User: The target is a DUF2255 family protein from Actinomycetes.

Target sequence: MEIATTAWTKDELDAFERVSEIRVAGARRDGSLRSWRIVWHAVVDGQLLVRSVNGPEAQWYVGVLRQLRGGVAWDGEERDVAFVLDDSLDDELDAAYVARYGNGAPTRRLNAEPARGTTLRVDAR

Starting nanobody, numbered sequentially along the chain: QVQLQESGGGLVQAGGSLRLSCAASGNSSIILFDGWYRQAPGKEREFVAGIFLFDKIRYADSVKGRFTISRDNAKNTVYLQMNSLKPEDTAVYYCAVFYFGISGDHDYESYWGQGTQVTVSS

Here is the predicted structure of the unmutated complex.
Amino acid sequence: MEIATTAWTKDELDAFERVSEIRVAGARRDGSLRSWRIVWHAVVDGQLLVRSVNGPEAQWYVGVLRQLRGGVAWDGEERDVAFVLDDSLDDELDAAYVARYGNGAPTRRLNAEPARGTTLRVDAR
Amino acid sequence: QVQLQESGGGLVQAGGSLRLSCAASGNSSIILFDGWYRQAPGKEREFVAGIFLFDKIRYADSVKGRFTISRDNAKNTVYLQMNSLKPEDTAVYYCAVFYFGISGDHDYESYWGQGTQVTVSS
């Protein structure tokens, strides 16, 4: 059975546009969360998207991939989420990262391989 | 518990080809990622090519169209076919394999080969 998800609310999407960073965590098999990690994010077409700047070997990213579910936190709020490997908006995400964070070294790393290959869509639960 | 052995490096003239192999031995679980990195003197190690989860293949922009990664699961070996080699491809090439760990939800393991030298002369 697939993980049930729902759309992000307008207020949540507005918050994601306002905050500079969010935190993500993958879930363990028992449902408890792994450690929170600060990540850079963007909203594209109502979708919350993240990449692993340090590539596919980053501990938080591997932790997410084990169950493809976990949590996201911002401004004292926290929500259960599902993670989906989804590259369909990568060109738009490249541009969105530049718009949010400028085109310095961290953004160029996010928009280059291997980080570009790590795109996750984050779906609310 | 996993050992990786790279082979196939050497000296080649610009425009030439080499094929690198990385054979894995030992116990392993589900492969999260395997692929190739390289490191030239005085530079940081950089991604070259990889096979990501669900067999998604990615290449660094600097090698796209010239290099091809493939895997032979029966031989537990990953290959890097390098064509149209340039002097800037000169580096030690490392294979890497990342596994989901066997025990616990948060265990994962990364293994790296010892490297194989590729030198491209002009």
């Amino acid at each position: 059975m697939e993980i049930a998800t729902t759309a992000w609310t307008k207020d949540e999407l507005d918050a994601f546009e306002r905050v500079s960073e969010i935190r993500v965590a993958g879930a363990r098999r028992d449902g408890s969360l792994r450690s929170w990690r600060i990540v850079w994010h963007a909203v594209v077409d109502g979708q919350l998207l993240v990449r692993s700047v340090n590539g596919p070997e980053a501990q938080w990213y591997v932790g997410v991939l084990r169950q493809l579910r976990g949590g996201v936190a911002w401004d004292g709020e926290e929500r259960d989420v599902a993670f989906v490997l989804d590259d369909s908006l990568d060109d738009e995400l490249d541009a969105a990262y530049v718009a949010r964070y400028g085109n310095g070294a961290p953004t160029r790393r996010l928009n280059a391989e291997p980080a570009r290959g790590t795109t996750l869509r984050v779906d609310a639960r | 518990q996993v050992q990786l052995q790279e082979s196939g490096g050497g000296l080649v003239q610009a425009g030439g080809s080499l094929r690198l192999s990385c054979a894995a031995s030992g116990n392993s679980s589900i492969i999260l990622f395997d692929g190739w990195y390289r490191q030239a003197p005085g530079k940081e190690r950089e991604f070259v090519a990889g096979i990501f989860l669900f067999d998604k293949i990615r290449y660094a922009d600097s090698v796209k169209g010239r290099f091809t990664i493939s895997r032979d699961n029966a031989k537990n070996t990953v290959y890097l076919q390098m064509n149209s080699l340039k002097p800037e491809d000169t580096a030690v090439y490392y294979c890497a394999v990342f596994y989901f760990g066997i025990s616990g939800d948060h265990d994962y393991e990364s293994y790296w080969g010892q490297g194989t030298q590729v030198t491209v002369s002009s």

All structures and effects of swaps here are computed predictions, not measurements.

How does the nanobody variant Arg58Lys, Phe98Leu and Tyr108Ser compare with the starting design in affinity?

Model: It is predicted to fall short, so the start remains the baseline. The binder's Arg58 forms salt bridges with target Asp87 and Glu113, Phe98 rests against target Glu57, and Tyr108 covers target Gln59 and Val62. The variant has no reliable placement. Smaller side chains may fill these sites poorly, but no single swap can be blamed.

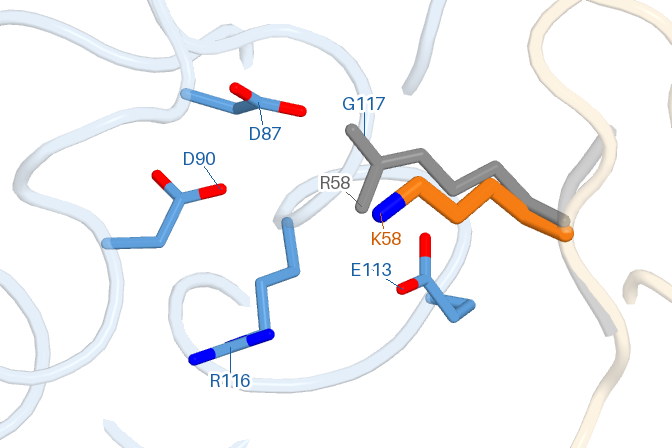
Arg58Lys near target Asp87 and Glu113, with the old side chain gray, the new one orange and target residues blue. In every panel, a dashed line is a polar contact in that particular model; the text follows the consensus of the predictions, so the two can differ.

User: What is the net effect of Leu32Ile with Lys56Arg?

Model: A predicted gain in binding, making this the baseline. In CDR1, Ile32 keeps leucine's contact with target Val62 but loses Leu65. In CDR2, Arg56 trades lysine's salt bridge to target Asp87 for packing against Leu85 and a hydrogen bond to the Gly117 backbone. Its broad guanidinium group may suit that spot, though either swap could supply the gain.

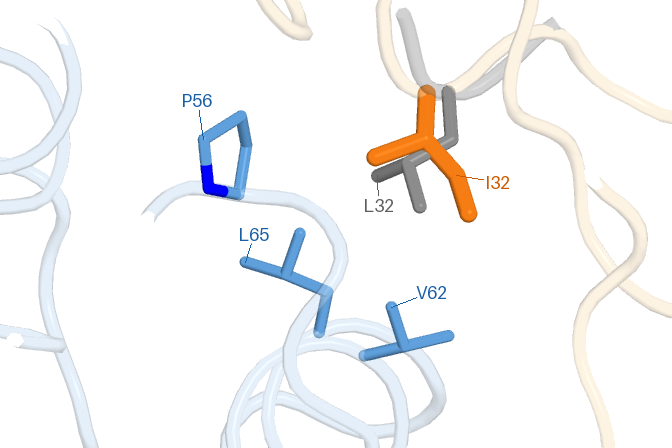
Leu32Ile beside target Pro56, Val62 and Leu65.

User: Do Asp105Pro and Asp107Ala compromise recognition of the target?

Model: Yes, severely, according to the prediction. In CDR3, Asp105 hydrogen-bonds with target Arg29 and Arg34, whereas Pro105 only grazes Arg34. Binder position 107 exchanges hydrogen bonds with target Gln59 and Arg66 for a backbone bond to Gln59 and contact with Val62. Binder Arg56 also leaves target Leu85. Proline may distort the loop, although its effect is not isolated.

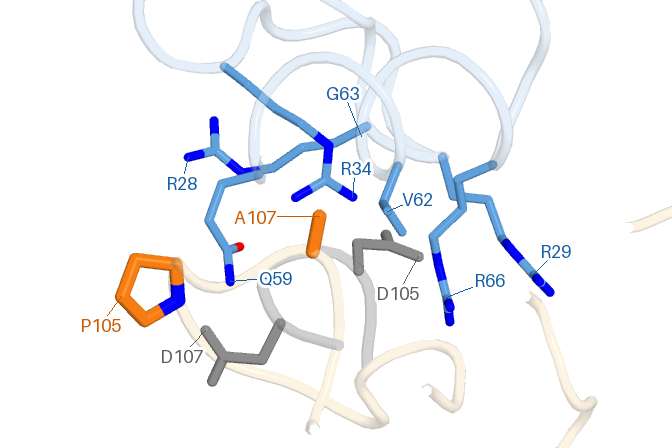
Asp105Pro and Asp107Ala among target Arg29, Arg34, Gln59 and Arg66.

User: Do Phe33Ile and Phe52Ala push affinity up or down?

Model: Far down, in the model. Both binder rings lie against target Pro56, and the ring at 52 also meets target Pro114 and Gly117. No dependable complex emerges without them. Aromatic faces stack well on proline, so losing that fit is a plausible cause.

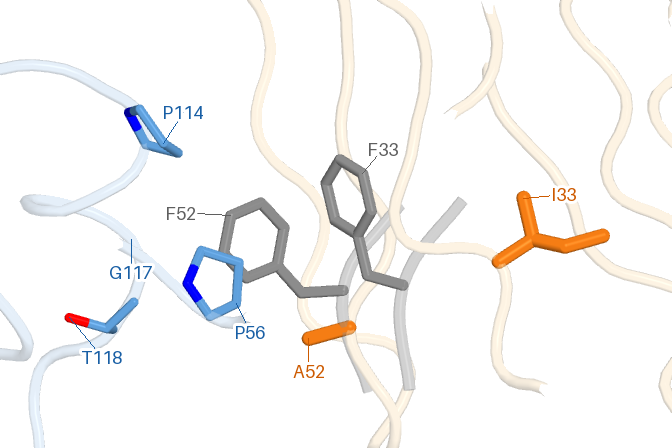
Phe33Ile and Phe52Ala with target Pro56, Pro114 and Gly117.

User: Is binding increased, decreased or unchanged by Phe33Ser with Asp105Trp?

Model: Predicted binding is greatly decreased. In the baseline, Phe33 covers target Pro56, and Asp105 bonds with target Arg29 and Arg34. The variant's position is uncertain, so its contacts are unknown. Serine may offer too little nonpolar surface, tryptophan may crowd the loop, or both.

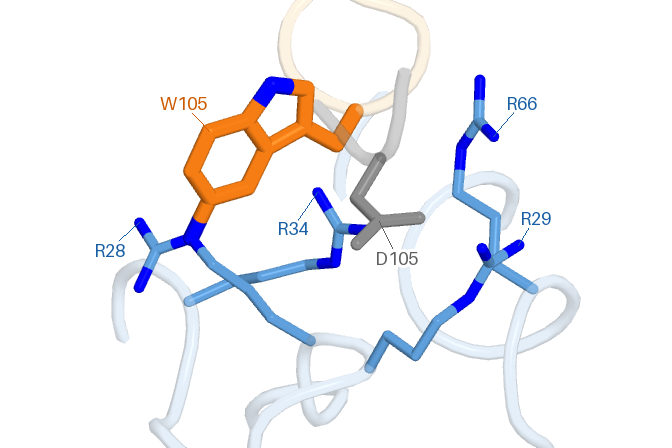
Asp105Trp near target Arg28, Arg29, Arg34 and Arg66.

User: How does Phe98Tyr with Phe100Val compare with the baseline?

Model: Its expected affinity falls far short. Binder Phe98 sits against target Pro56 and Glu57, while Phe100 spans the target's helical Val62, Leu65 and Arg66. The model cannot settle on an arrangement for the variant. Valine probably lacks the reach for that patch, and tyrosine's hydroxyl may be hard to accommodate.

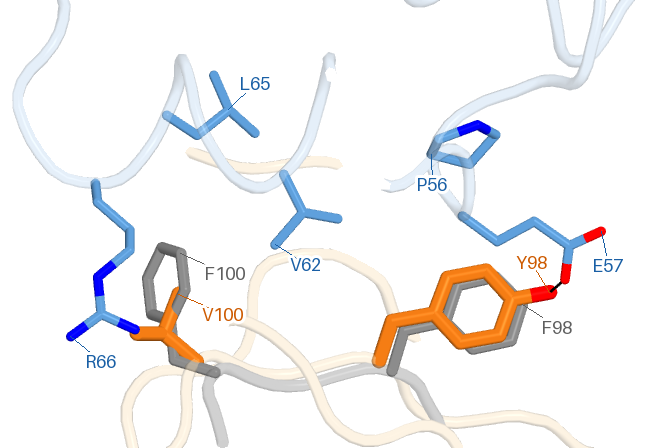
Phe98Tyr and Phe100Val beside target Pro56, Glu57, Val62, Leu65 and Arg66.

User: What is the net effect of Arg56His, Phe98Met and Tyr108His?

Model: A large loss in computed binding. In the baseline, Arg56 engages target Leu85 and Gly117, and Phe98 meets target Pro56 and Glu57. Binder Tyr108 bonds to the target's Glu57 backbone while covering Gln59 and Val62. The replacements may lack the necessary reach or flat surface, but there is no trustworthy structure to confirm that.

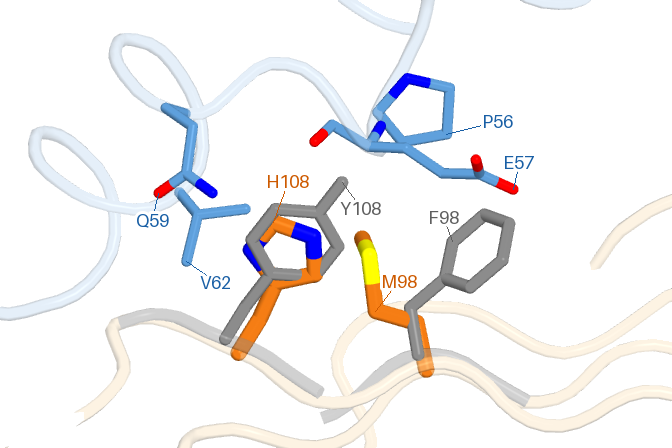
Phe98Met and Tyr108His with target Pro56, Glu57, Gln59 and Val62.

User: Do Phe52Asn and Asp107Tyr compromise recognition?

Model: Yes, it is predicted to suffer badly. Binder Phe52 lies across target Pro56, Pro114 and Gly117, and Asp107 bonds with target Gln59 and Arg66. The variant cannot be placed with confidence. Small, polar asparagine seems a poor partner for two prolines, though the added bulk at 107 could also hurt.

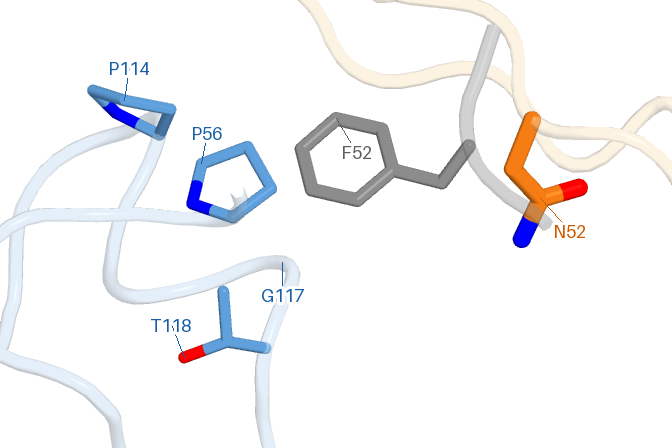
Phe52Asn near target Pro56, Pro114 and Gly117, with the variant overlaid on the earlier design's pose.

User: Do His106Gly and Ser110Lys move affinity up or down?

Model: Up, by prediction, and both swaps join the baseline. Binder His106 only brushes target Gln59 and Arg66, and glycine likewise skims Arg34 and Arg66. Binder Ser110 has no consistent partner, while lysine just reaches target Glu57. Such faint contacts explain little, though a freer loop or attraction to the glutamate might help.

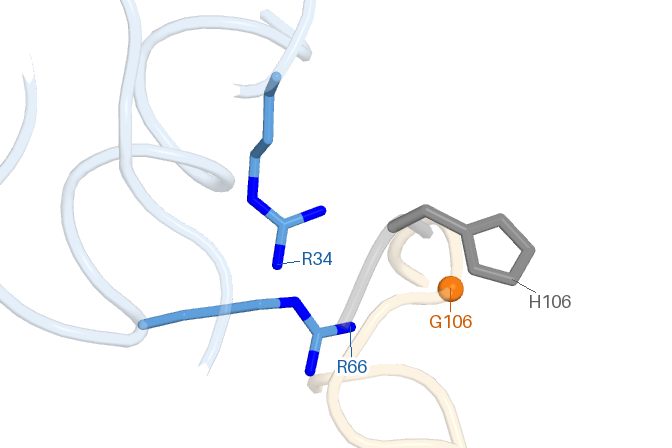
His106Gly beside target Arg34 and Arg66.

User: Classify the effect of Phe52Tyr with Asp105Ser on binding.

Model: Decreased, in the prediction, so neither is kept. Binder Tyr52 still lies against target Pro56 and Gly117, but hydrogen-bonds to the Pro114 backbone in place of packing against that residue. Ser105 loses aspartate's contacts with target Arg28 and Arg34. The proline patch may prefer a wholly nonpolar ring, but the two effects cannot be separated.

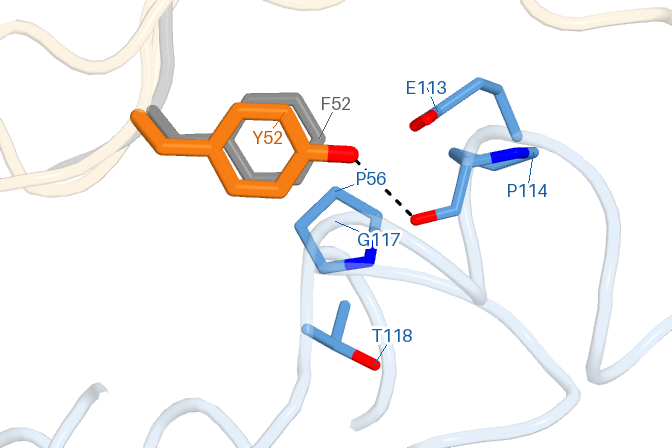
Phe52Tyr with target Pro56, Pro114 and Gly117.

User: How does the variant Phe54Leu, Gly101Ser and Gly104Asn compare?

Model: It outperforms the baseline in modelled affinity and replaces it. Leu54 keeps the contact with target Leu85, suggesting that a ring is unnecessary there. Ser101 grazes target Arg66 as glycine does, while Asn104 gives up a backbone hydrogen bond to it.

Elsewhere, binder Ile32 gains target Leu65, and Arg56 exchanges its bond to target Gly117 for one to the Leu85 backbone and a salt bridge with Asp87. The benefit may therefore be indirect.

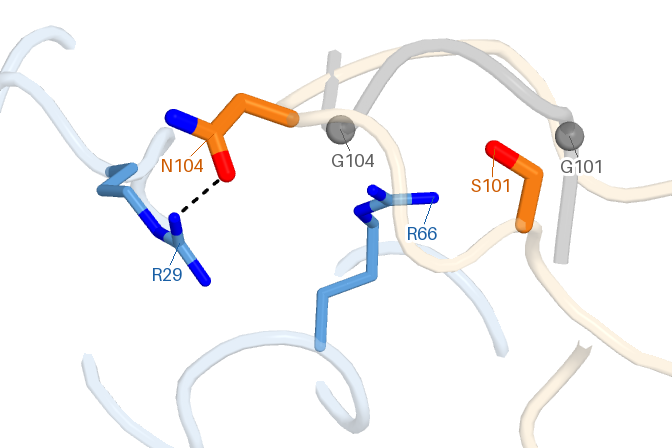
Gly101Ser and Gly104Asn near target Arg29 and Arg66.

User: What is the net effect of Asp105Glu with Tyr108Pro?

Model: A large predicted loss in binding. Binder Asp105 contacts target Arg28 and Arg29 and pairs with Arg34, while Tyr108 engages target Glu57, Gln59 and Val62. No convincing complex is found for the variant. Glutamate preserves the charge, so proline is the likelier cause, since it removes the aromatic ring and restricts the backbone.

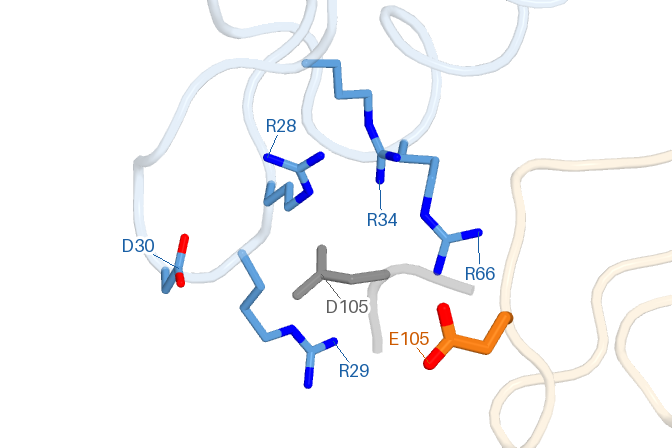
Asp105Glu near target Arg28, Arg29 and Arg34, with the variant overlaid on the earlier design's pose.

User: Do Phe100Tyr and Tyr108Asn compromise recognition?

Model: Yes, computed binding is much weaker. Tyr100 retains target Arg66 but loses Leu65. Asn108 retains target Val62 but loses Gln59 and the bond to the Glu57 backbone. Binder Arg56 also shifts its polar contacts from target Leu85 and Asp87 back to Gly117. Thinner coverage of the target's helix may explain the drop.

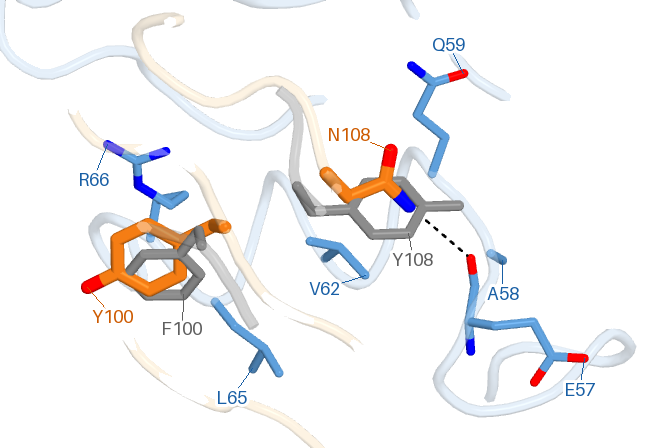
Phe100Tyr and Tyr108Asn with target Glu57, Gln59, Val62, Leu65 and Arg66.

User: Do Phe98Tyr and Ser103Asn send affinity up or down?

Model: Sharply down, as modelled. Binder Phe98 rests on target Pro56 and Glu57, whereas Ser103 has no regular target contact. The variant's placement is unreliable. Both variants containing Phe98Tyr fare badly, which suggests that the hydroxyl fits poorly, although neither tests it alone.

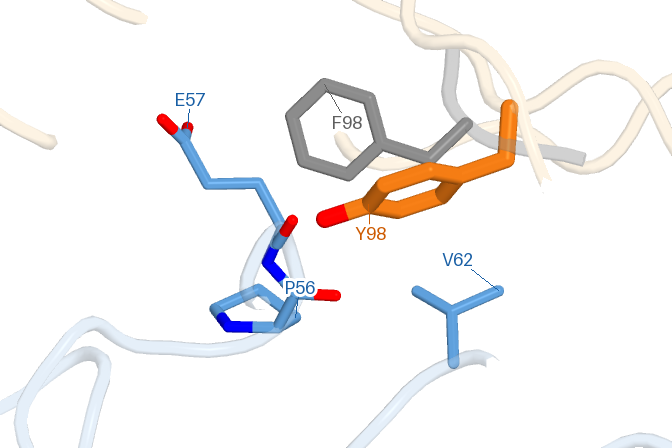
Phe98Tyr near target Pro56, Glu57 and Val62, with the variant overlaid on the earlier design's pose.

User: Is binding increased, decreased or unchanged with Ser29Gly and Leu53Phe?

Model: Predicted binding is increased, and both carry forward. Binder position 29 has no lasting target contact before or after. Phe53 meets target Leu65 and Leu85, as leucine does, and may fill the hydrophobic space between them more fully, though glycine could also help by reshaping CDR1. Binder Arg56 trades its bonds with target Leu85 and Asp87 for one to Gly117, so that salt bridge appears dispensable.

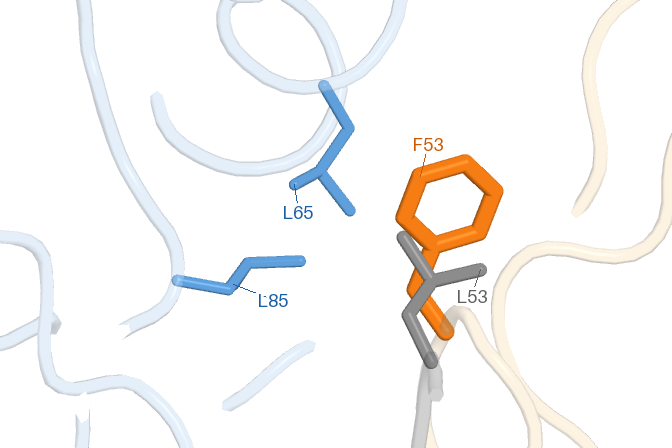
Leu53Phe with target Leu65 and Leu85.

User: How does Arg58Lys with Asp105Glu compare?

Model: It closely matches the baseline in expected affinity, and the baseline stays. Lys58 keeps the salt bridge to target Asp87 and the packing against Glu113 and Gly117, but loses arginine's bridges to Asp90 and Glu113. Glu105 holds on to target Arg28, Arg29 and Arg34, while packing and a backbone bond replace the bridge to Arg66. Both swaps preserve charge, which may be why the pair is tolerated.

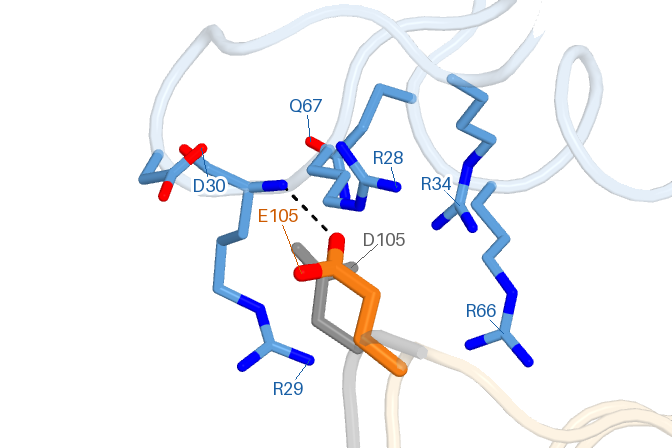
Asp105Glu among target Arg28, Arg29, Arg34 and Arg66.

User: What is the net effect of Asp105Glu with Asp107Ala?

Model: A predicted gain in binding, so this becomes the baseline. Unlike Asp105, Glu105 has no stable hold on the target's arginines, and Ala107 only skims target Arg66, losing a backbone bond. Binder Tyr108 gains packing against target Glu57, but Arg58, Phe98 and Phe100 lose target Asp90, Pro56 and Leu65, respectively. These contacts do not explain the improvement.

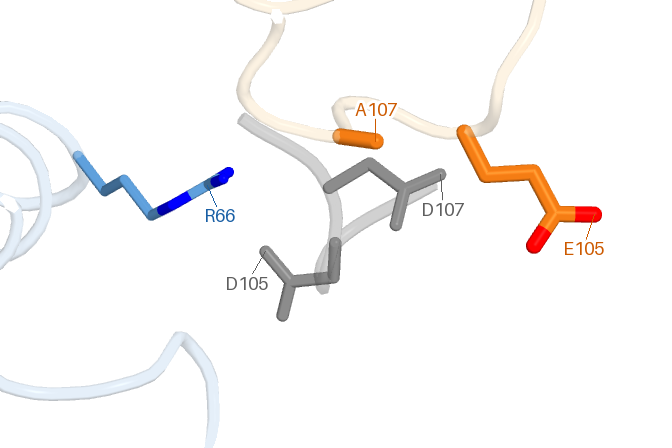
Asp105Glu and Asp107Ala near target Arg66, with the old binder overlaid on the new pose.

User: Which design is best overall, and what does this target want from a binder?

Model: The current baseline is best, with a confidently modelled interface and far better predicted binding than the start. It carries Ser29Gly, Leu32Ile, Leu53Phe, Phe54Leu, Lys56Arg, Gly101Ser, Gly104Asn, Asp105Glu, His106Gly, Asp107Ala and Ser110Lys.

Final sequence: QVQLQESGGGLVQAGGSLRLSCAASGNSGIIIFDGWYRQAPGKEREFVAGIFFLDRIRYADSVKGRFTISRDNAKNTVYLQMNSLKPEDTAVYYCAVFYFSISNEGAYEKYWGQGTQVTVSS

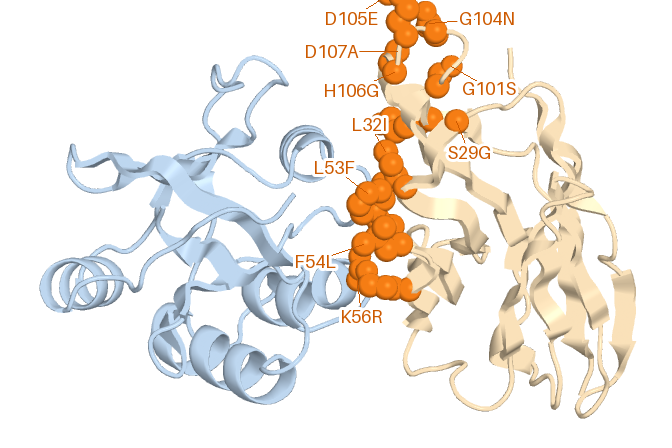
The whole final complex, with the target pale blue, the binder pale orange and side chains that differ from the start as orange spheres.

The predictions favor an aromatic core, although swaps made in groups leave each position's role an inference. Binder Phe33 and Phe52 cover target Pro56, while Phe52 and the untested framework residue Phe47 meet target Pro114. Binder Phe98, Phe100 and Tyr108 line the target's stretch from Glu57 to Arg66, with the tyrosine also bonding to its backbone.

Beside that core, they favor hydrophobic side chains at binder positions 32, 53 and 54, facing target Val62, Leu65 and Leu85. They also favor arginine at 56 for bonding to the target's backbone, and accept arginine or lysine at 58 near target Asp87 and Glu113. Binder positions 101 and 104 to 107 leave more room for change, and their salt bridges appear optional.

The predictions weigh against shrinking the binder's rings at 33, 52, 98, 100 or 108, adding a hydroxyl at 52, 98 or 100, and placing proline at 105 or 108.